Redesigning an antibody Fv against an L,D-TPase catalytic domain

Target, the L,D-TPase catalytic domain-containing protein from Jeotgalibacillus: MTLWIDVSVPKRELTLYDASEVIKRYPIAVGKMLTPTPRGNYMIVNKEENPGGPYGDMWMGLSKPHYGIHGTDNPASIGTEASQGCIRMYNEDAVELAYTVPLGTNVYIHN

Starting antibody Fv, heavy chain (HC) then light chain (LC), each numbered sequentially: VH: QVQLVQSGPEVKKPGASVKVSCKASGYTSNDAYVSWVRQAPGQGLEWLGWINPNNGKTNYAQKFQGRVTMTTDTSTSTASMELRSLRSDDTAVYYCARDPFGILIFIRGRRRVKDIPWGQGTLVTVSS VL: DIQMTQSPVSLSASVGDRVTITCRASQSIRKYLNWYQQKPGRAPKLLIYYASLSVTGGPSRFSGRGSETEFSLTISSLQPEDFATYYCQQRHGGVWTFGQGTKLEIK

A model of the two together, with the target as the first chain:
């Protein structure tokens, strides 16, 4: 089993893979033009339940400091370029993803 | 492939202490908390606390503050719970469990199974 | 402290029945509620987390719903292997509290 996460910024879509197999696709919000979501290859380095405020019900920190995949208190923003650079998910999706992937899961963010 | 194996049953007298261990096999990660839960005969589930193996931080249920100590040894993938000043109403099966948060999805033979591993339980009997 | 109250305490039902078990929190726990199944002599087994999310590969006949203070677990068509004790468990704020349990017996 080789779980990893693909993030397409232009599609505003996060895909969970096992090797080459798609497990599930999730709609996301990404960063605004002036605070873009950073492209690159990262990993999940920490998780926090009930982070509060704009982070909703789940936080997953990336190996790039200050960036993460998290829930939201503004579900209307999902599918848009509304964040300060983090990846937003519906709360149910963020919780499901956090309970599915271990720390160290690779995250590939691309155009 | 992921299992939590607990130490064997214990018989103790009131006033003594007991230490129950919980060894993880098939794990490669220390990212999940270890919770301890007990169940007295014919009763429901009662949480004692958890420990974060990454930093040693603990959170004990108020009922057990001052009587319980939880530790981990990452070199052996073992968590331990010690309960002191035992009373007869501490007689129970004691379980360790991985906290649901941060669980590894286990896939064997390309089957995908999400499970929260619990230990098999350790009977602690306190009698005079 | 957050108190969790389950109802009913016990329930008799037949194979094929639709069964609902409820759980009430003394204060809001958002959706931080799990459901467990326990058979005699066995450790509990997680069925539902975050109030409504199913464990991958678990039976589809189990569903959870609710938020804040009111929660339920529904079994849509009871099977022989479902006779067990069911517990809700809150985890808001890093503290676990179990309900007292609901014993589901064959009629």

Every structure, contact and change in binding described here is a computed prediction, not a laboratory measurement.

1. What happens when HC F106L in CDR-H3 is combined with LC Y32F in CDR-L1? The pair is expected to be a stronger binder than the starting design, and it becomes the parent. HC residue 106 has no steady target contact before or after. LC Tyr32 packs against the target's Glu49, Asn50 and Asp57 and hydrogen-bonds to Asp57 and to the backbones of Asn50 and Asp57. Phe32 keeps the packing and gives up those hydrogen bonds. Elsewhere, LC Arg30 gains a hydrogen bond to target Asn50, while HC Asp31, HC Ile105 and LC Leu53 each lose a packing contact. Perhaps the aromatic ring matters more than the hydroxyl at position 32, but this round cannot separate the two substitutions.

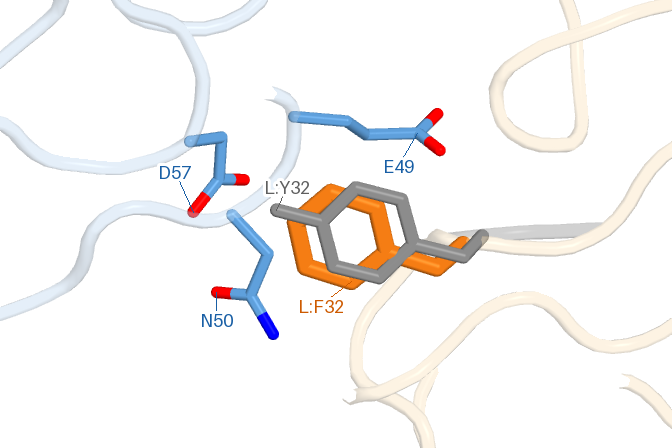
LC Y32F beside target residues Glu49, Asn50 and Asp57, with the old side chain in gray, the new one in orange and the target's residues in blue. Throughout, dashed lines are the polar contacts of just the one model drawn; the text follows the consensus of the predictions, so the two can differ.

2. How does the parent respond to HC F101L, in the middle of CDR-H3? The calculation sees almost no difference, so the parent stays as it is. Phe101 packs on the target's Lys47, Met58, Ala98 and Tyr99, and Leu101 packs on the same four residues. A likely reason is that leucine, though not aromatic, is still large and greasy enough to cover this patch.

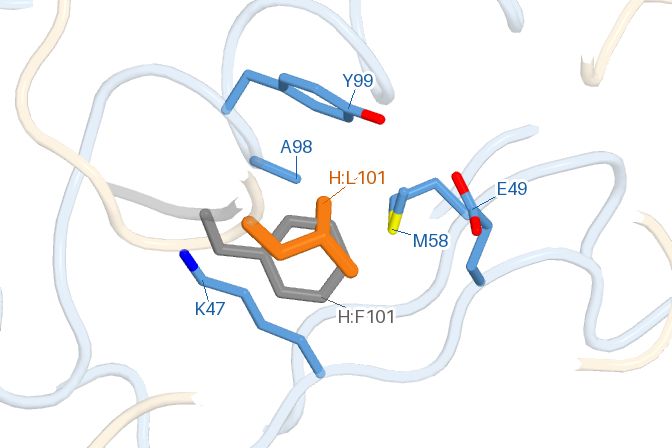
HC F101L, drawn with target residues Lys47, Glu49, Met58, Ala98 and Tyr99.

3. What do two CDR-H3 substitutions, HC D99R and HC G102A, do together? Predicted affinity increases, and the double substitution becomes the parent. Asp99 has no steady contact, whereas Arg99 forms a salt bridge with target Glu49. Gly102 loses its backbone-to-backbone hydrogen bond with target Tyr99, and Ala102 only grazes the stretch from Ala98 to Pro102, along with Lys47. The whole pose shifts: HC Asp31 now pairs with target Lys47 and packs on Leu103, while LC Tyr50 loses its hydrogen bond to Asp57. Swapping a negative charge for a positive one near Glu49 is a plausible source of the gain, though Ala102 may contribute too.

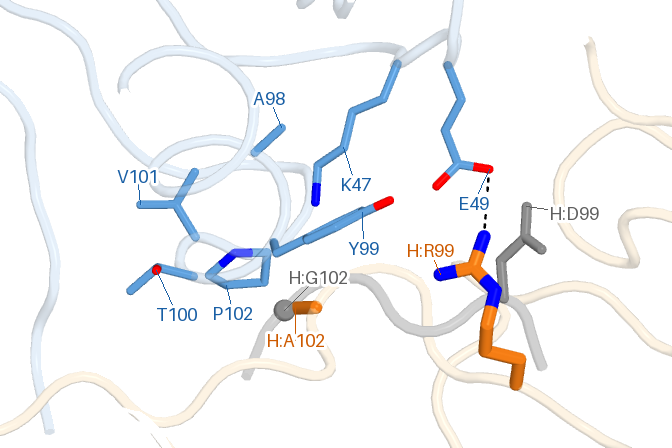
HC D99R and G102A, with target residues Lys47, Glu49, Ala98, Tyr99, Thr100, Val101 and Pro102.

4. What follows from replacing a charged side chain with an aromatic one in CDR-L3, through LC R91F? This single substitution is predicted to bind more tightly, and it is carried forward. Arg91 makes a salt bridge with target Glu49 and a hydrogen bond to Tyr99. Phe91 makes only light contact with those two residues. LC Phe32 also stops packing on target Asn50, and LC Tyr50 stops packing on Tyr99. On paper the interface loses contacts, so the contacts do not explain the improvement.

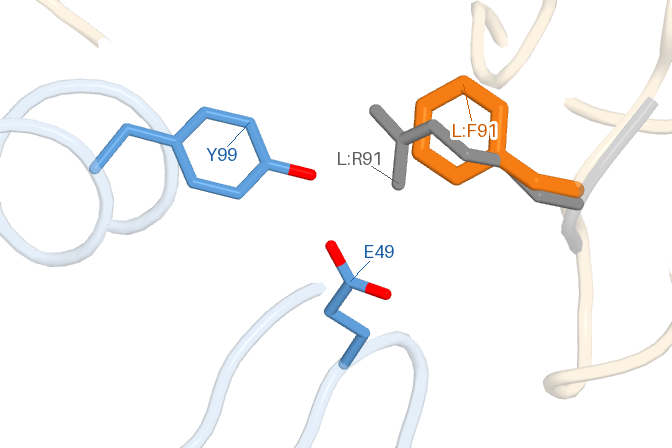
LC R91F next to target residues Glu49 and Tyr99.

5. And the neighboring position in CDR-L3, with LC H92Y? It is favored by the calculation and becomes the parent. His92 both packs on target Asn50 and hydrogen-bonds to it; Tyr92 keeps the packing but not that hydrogen bond. Around it, LC Phe32 now packs on Asn50, and the backbone of LC Gly93 forms a hydrogen bond to the same residue. The larger aromatic ring of tyrosine may offer Asn50 a better surface than histidine does.

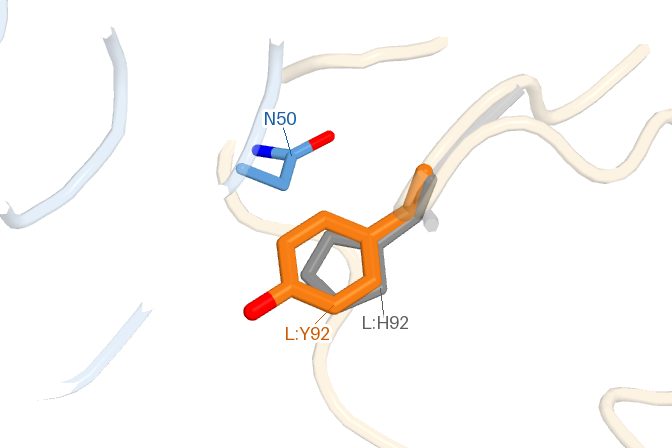
LC H92Y against target residue Asn50.

6. What is the combined effect of HC A102I in CDR-H3 and LC F91G in CDR-L3? The pair is predicted to be severely harmful, and the parent is kept. Ile102 packs on target Thr100 and Pro102, where Ala102 makes only light contacts. Gly91 retains just a faint contact with Asn50, losing those Phe91 has with Glu49 and Tyr99. HC Asp31 no longer packs on target Leu103, and HC Phe101 no longer packs on Lys47 or Glu49. The extra bulk at 102 may disturb its neighbors, but the blame cannot be divided from this round alone.

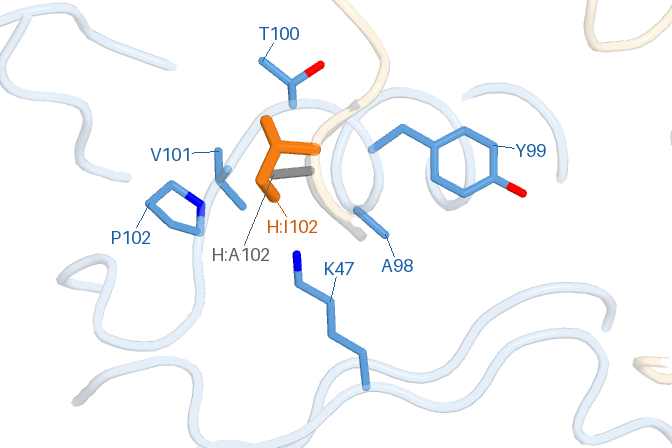
HC A102I, shown with target residues Lys47, Ala98, Tyr99, Thr100, Val101 and Pro102.

7. What changes with HC L106I and HC R108G, both in CDR-H3? Very little: predicted affinity is about level, and the parent remains. Leu106 packs on the target's Ile23, Glu96 and Thr100, and Ile106 keeps the first two. Residue 108 has no steady target contact either as arginine or as glycine. Leucine and isoleucine are similar in size and greasiness, which fits the flat result at 106.

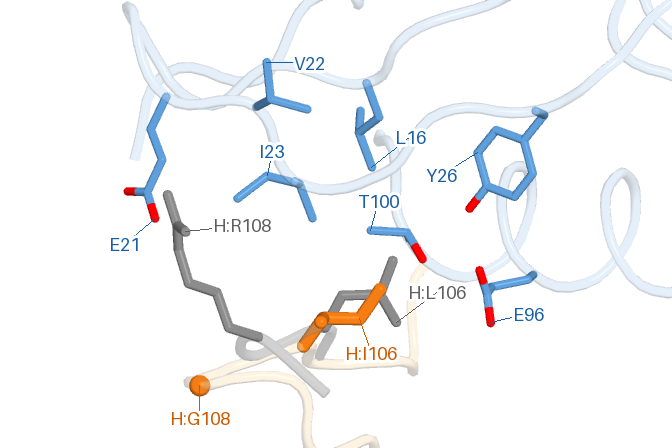
HC L106I and R108G, with surrounding target residues Leu16, Glu21, Val22, Ile23, Tyr26, Glu96 and Thr100.

8. What does isoleucine do at HC position 101, as F101I? It is expected to be a weaker binder, so the parent is unchanged. Phe101 packs on target Lys47, Glu49, Met58, Ala98 and Tyr99, but Ile101 keeps only Lys47. LC Tyr50 gains packing on Tyr99, which does not make up the difference in the calculation. Isoleucine is smaller than phenylalanine and probably covers less of the patch. Leucine comes out level at this position in an earlier parent, so an aromatic ring does not seem essential.

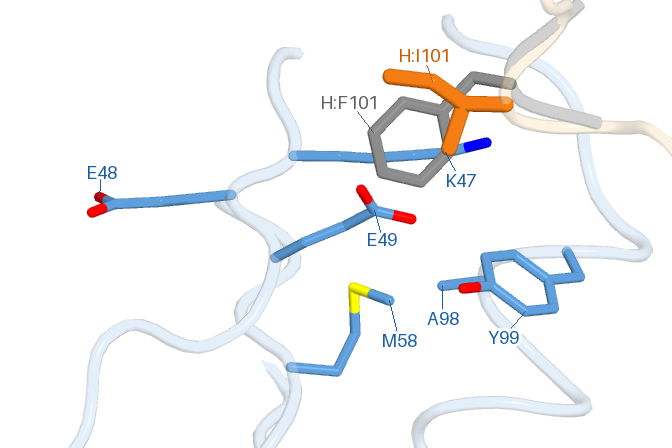
HC F101I over target residues Lys47, Glu48, Glu49, Met58, Ala98 and Tyr99.

9. What happens when two arginines are replaced at once, by HC R111F in CDR-H3 and LC R30S in CDR-L1? The calculation disfavors the pair, and the parent stays. Arg111 packs on target Glu96 and forms a salt bridge with it; Phe111 packs on Glu96 and Thr100 without the charge pairing. Arg30 does the same for target Asp57, where Ser30 offers only a hydrogen bond. LC Tyr50 also loses its hydrogen bond to target Glu92. Both substitutions remove a positive charge facing an acidic residue, a reasonable explanation for the drop, though their shares are unknown.

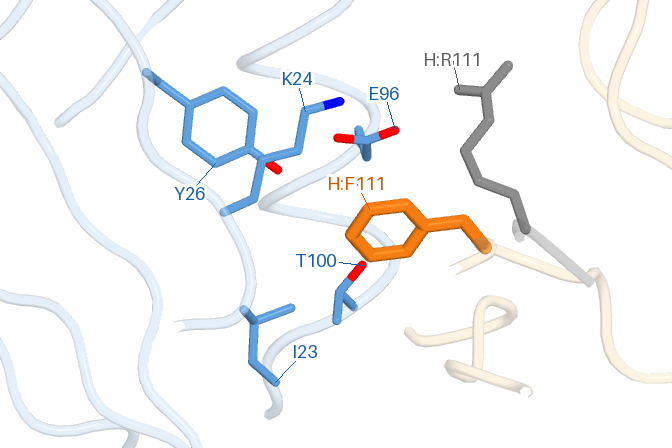
HC R111F near target residues Ile23, Lys24, Tyr26, Glu96 and Thr100.

10. What does HC A102I do on its own? By itself it is predicted to bind more weakly, and it is not carried forward. Ile102 gains firm packing on target Tyr99, Thr100 and Pro102. Meanwhile, HC Asp31 loses its packing on Leu103, HC Phe101 its packing on Ala98, and HC Leu106 its packing on Ile23. The larger side chain may cost more among its neighbors than it earns. The fall is smaller than when F91G accompanies it from the same parent, which hints that glycine at LC 91 does harm as well.

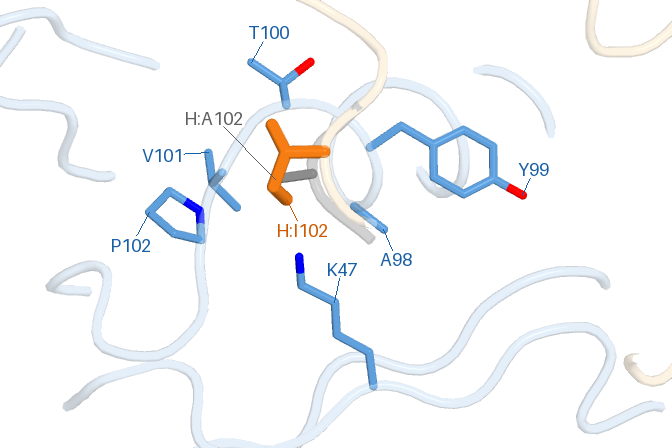
HC A102I alone, with target residues Lys47, Ala98, Tyr99, Thr100, Val101 and Pro102.

11. What is the effect of giving LC position 93, in CDR-L3, a long polar side chain through G93Q? The substitution is predicted to be harmless but no improvement, so the parent holds. The backbone hydrogen bond from residue 93 to target Asn50 survives, and the Gln93 side chain adds packing on Asn50. Because the backbone makes the original contact, it is plausible that the side chain matters little here.

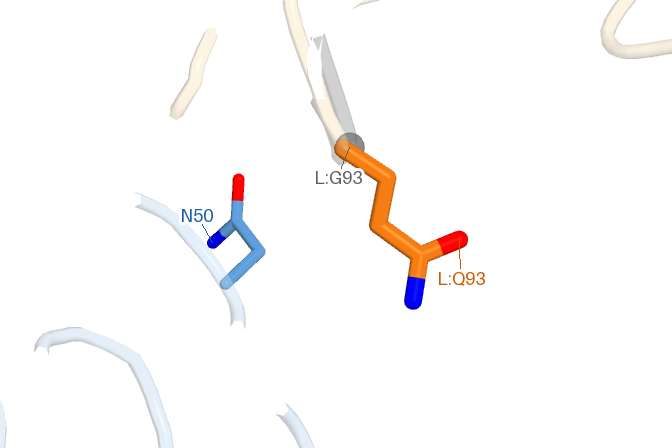
LC G93Q and target residue Asn50.

12. What if the hydroxyl returns to LC position 32, as F32Y? Predicted affinity decreases, and phenylalanine stays in the parent. Phe32 packs on target Asn50 and Asp57, while Tyr32 packs only on Asp57. HC Lys57 gains a salt bridge with target Glu48, but LC Arg30 loses packing on Asp57, LC Tyr50 its hydrogen bond to Glu92, and LC Tyr92 its packing on Asn50. The added polar group may simply sit less well than a plain ring in this packed spot, in keeping with the first round.

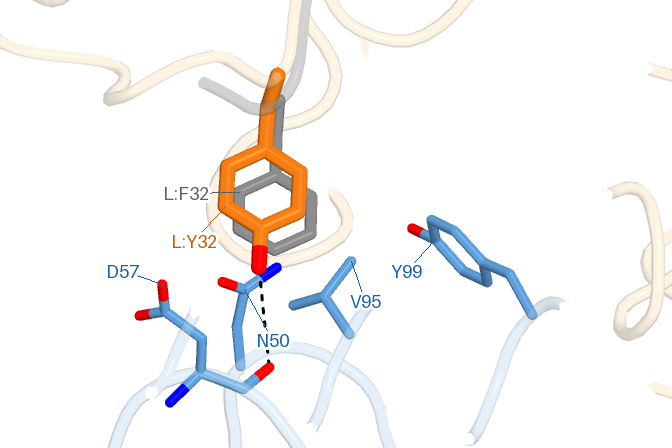
LC F32Y among target residues Asn50, Asp57, Val95 and Tyr99.

13. How does a small aliphatic side chain fare at LC position 92, with Y92V? It is expected to be a much weaker binder, and the parent is retained. Tyr92 packs on target Asn50; Val92 has no steady contact with the target at all. LC Arg30 also stops packing on Asp57. Valine is far smaller than tyrosine and has no ring, so it probably cannot fill the same space.

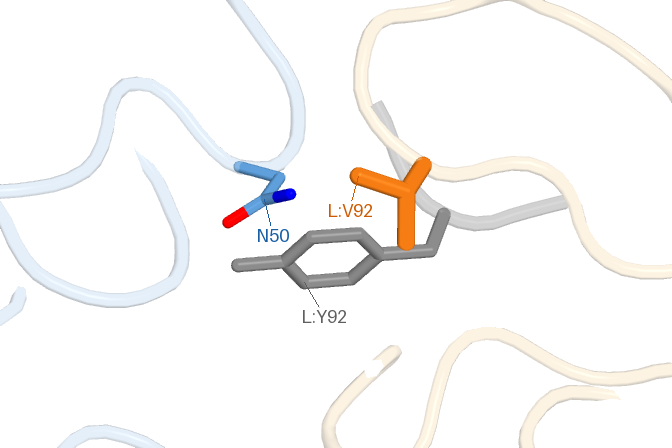
LC Y92V facing target residue Asn50.

14. What does a small polar residue do at LC position 32, as F32T? This too is predicted to be harmful, and the parent does not change. Thr32 loses the packing on target Asn50 and Asp57. LC Tyr92 and the backbone of LC Gly93 both let go of Asn50, and LC Arg30 stops packing on Asp57. New contacts from HC Tyr33 to Glu49 and HC Lys57 to Glu48 do not compensate in the calculation. Threonine likely has too little surface to replace the ring.

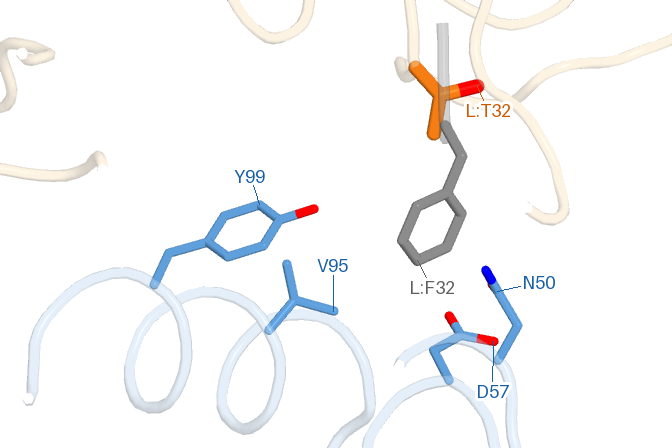
LC F32T with target residues Asn50, Asp57, Val95 and Tyr99.

15. What comes of placing threonine at two CDR-H3 positions, with HC I107T and HC R112T? The pair is favored by the calculation and becomes the parent. Ile107 has no steady target contact, and Thr107 makes only slight contact with Met1 and Ile23. Residue 112 touches nothing steadily in either form. Such small changes do not account for the gain, and the two substitutions cannot be told apart.

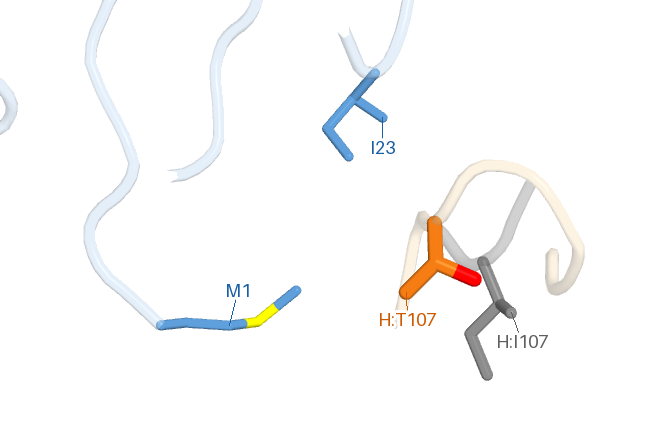
HC I107T near target residues Met1 and Ile23.

16. What happens to that same loop with HC T107G and HC R108I? The calculation turns strongly against the pair, and the parent stands. In the parent, Thr107 lightly touches target Met1 and Ile23, while Arg108 packs on Glu21 and Ile23. For the variant, the prediction does not settle on a trustworthy placement, so its contacts cannot be compared. Losing a positive charge near Glu21 may contribute, but that remains a guess.

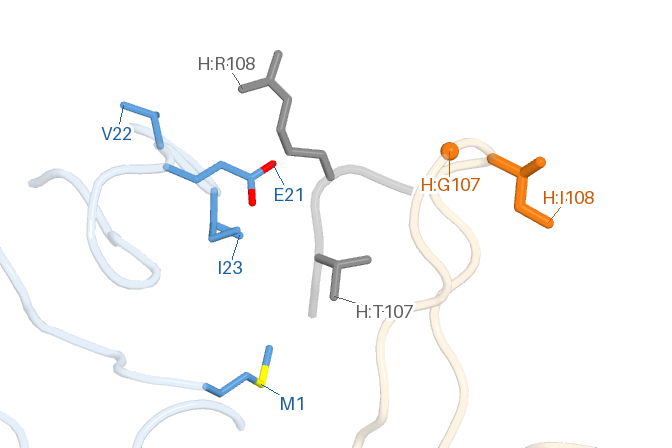
HC T107G and R108I laid onto the parent's pose, with target residues Met1, Glu21, Val22 and Ile23.

17. What do two conservative substitutions, HC L104I in CDR-H3 and LC Y92F in CDR-L3, add up to? Predicted affinity is essentially unchanged, and the parent is kept. Ile104 preserves Leu104's packing on target Glu96 and Tyr99 and its backbone-to-backbone hydrogen bond with Tyr99. Phe92 packs on Asn50 just as Tyr92 does. Each swap keeps size and greasiness roughly constant, which fits the result and suggests that the hydroxyl at LC 92 is dispensable.

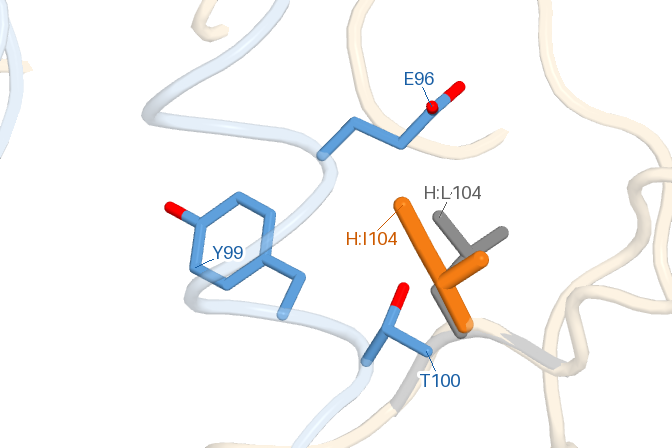
HC L104I with target residues Glu96, Tyr99 and Thr100.

The best design overall is the parent set in round 15, predicted to bind far more tightly than the starting antibody: VH: QVQLVQSGPEVKKPGASVKVSCKASGYTSNDAYVSWVRQAPGQGLEWLGWINPNNGKTNYAQKFQGRVTMTTDTSTSTASMELRSLRSDDTAVYYCARRPFAILILTRGRRTVKDIPWGQGTLVTVSS VL: DIQMTQSPVSLSASVGDRVTITCRASQSIRKFLNWYQQKPGRAPKLLIYYASLSVTGGPSRFSGRGSETEFSLTISSLQPEDFATYYCQQFYGGVWTFGQGTKLEIK

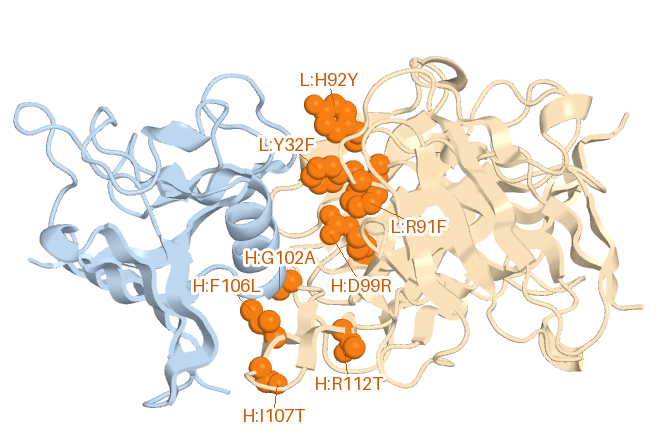
The complete final complex, target in pale blue and binder in pale orange, with side chains that differ from the start as orange spheres.

What does this target want from a binder? The predictions favor aromatic packing from the light chain around target Asn50 and Asp57. Phenylalanine is the best of the three residues tried at LC 32, ahead of tyrosine and threonine. LC 92 favors a large ring, tyrosine or apparently phenylalanine, over histidine and especially valine. At LC 91, phenylalanine is preferred to arginine for reasons the contacts leave open, and glycine looks poor.

The target's acidic residues appear to reward positive charge: HC Arg99 with Glu49, HC Arg111 with Glu96, and LC Arg30 with Asp57. All three were tested only in pairs, so their individual weights are uncertain, and the LC 91 result warns that not every such salt bridge is worth keeping.

In CDR-H3, position 101 favors a large greasy side chain, phenylalanine or leucine but not isoleucine. Position 102 should stay small, since isoleucine there is disfavored. Leucine and isoleucine seem interchangeable at 104 and 106. Threonine at 107 and 112 is favored as a pair, and combining glycine at 107 with isoleucine at 108 is best avoided.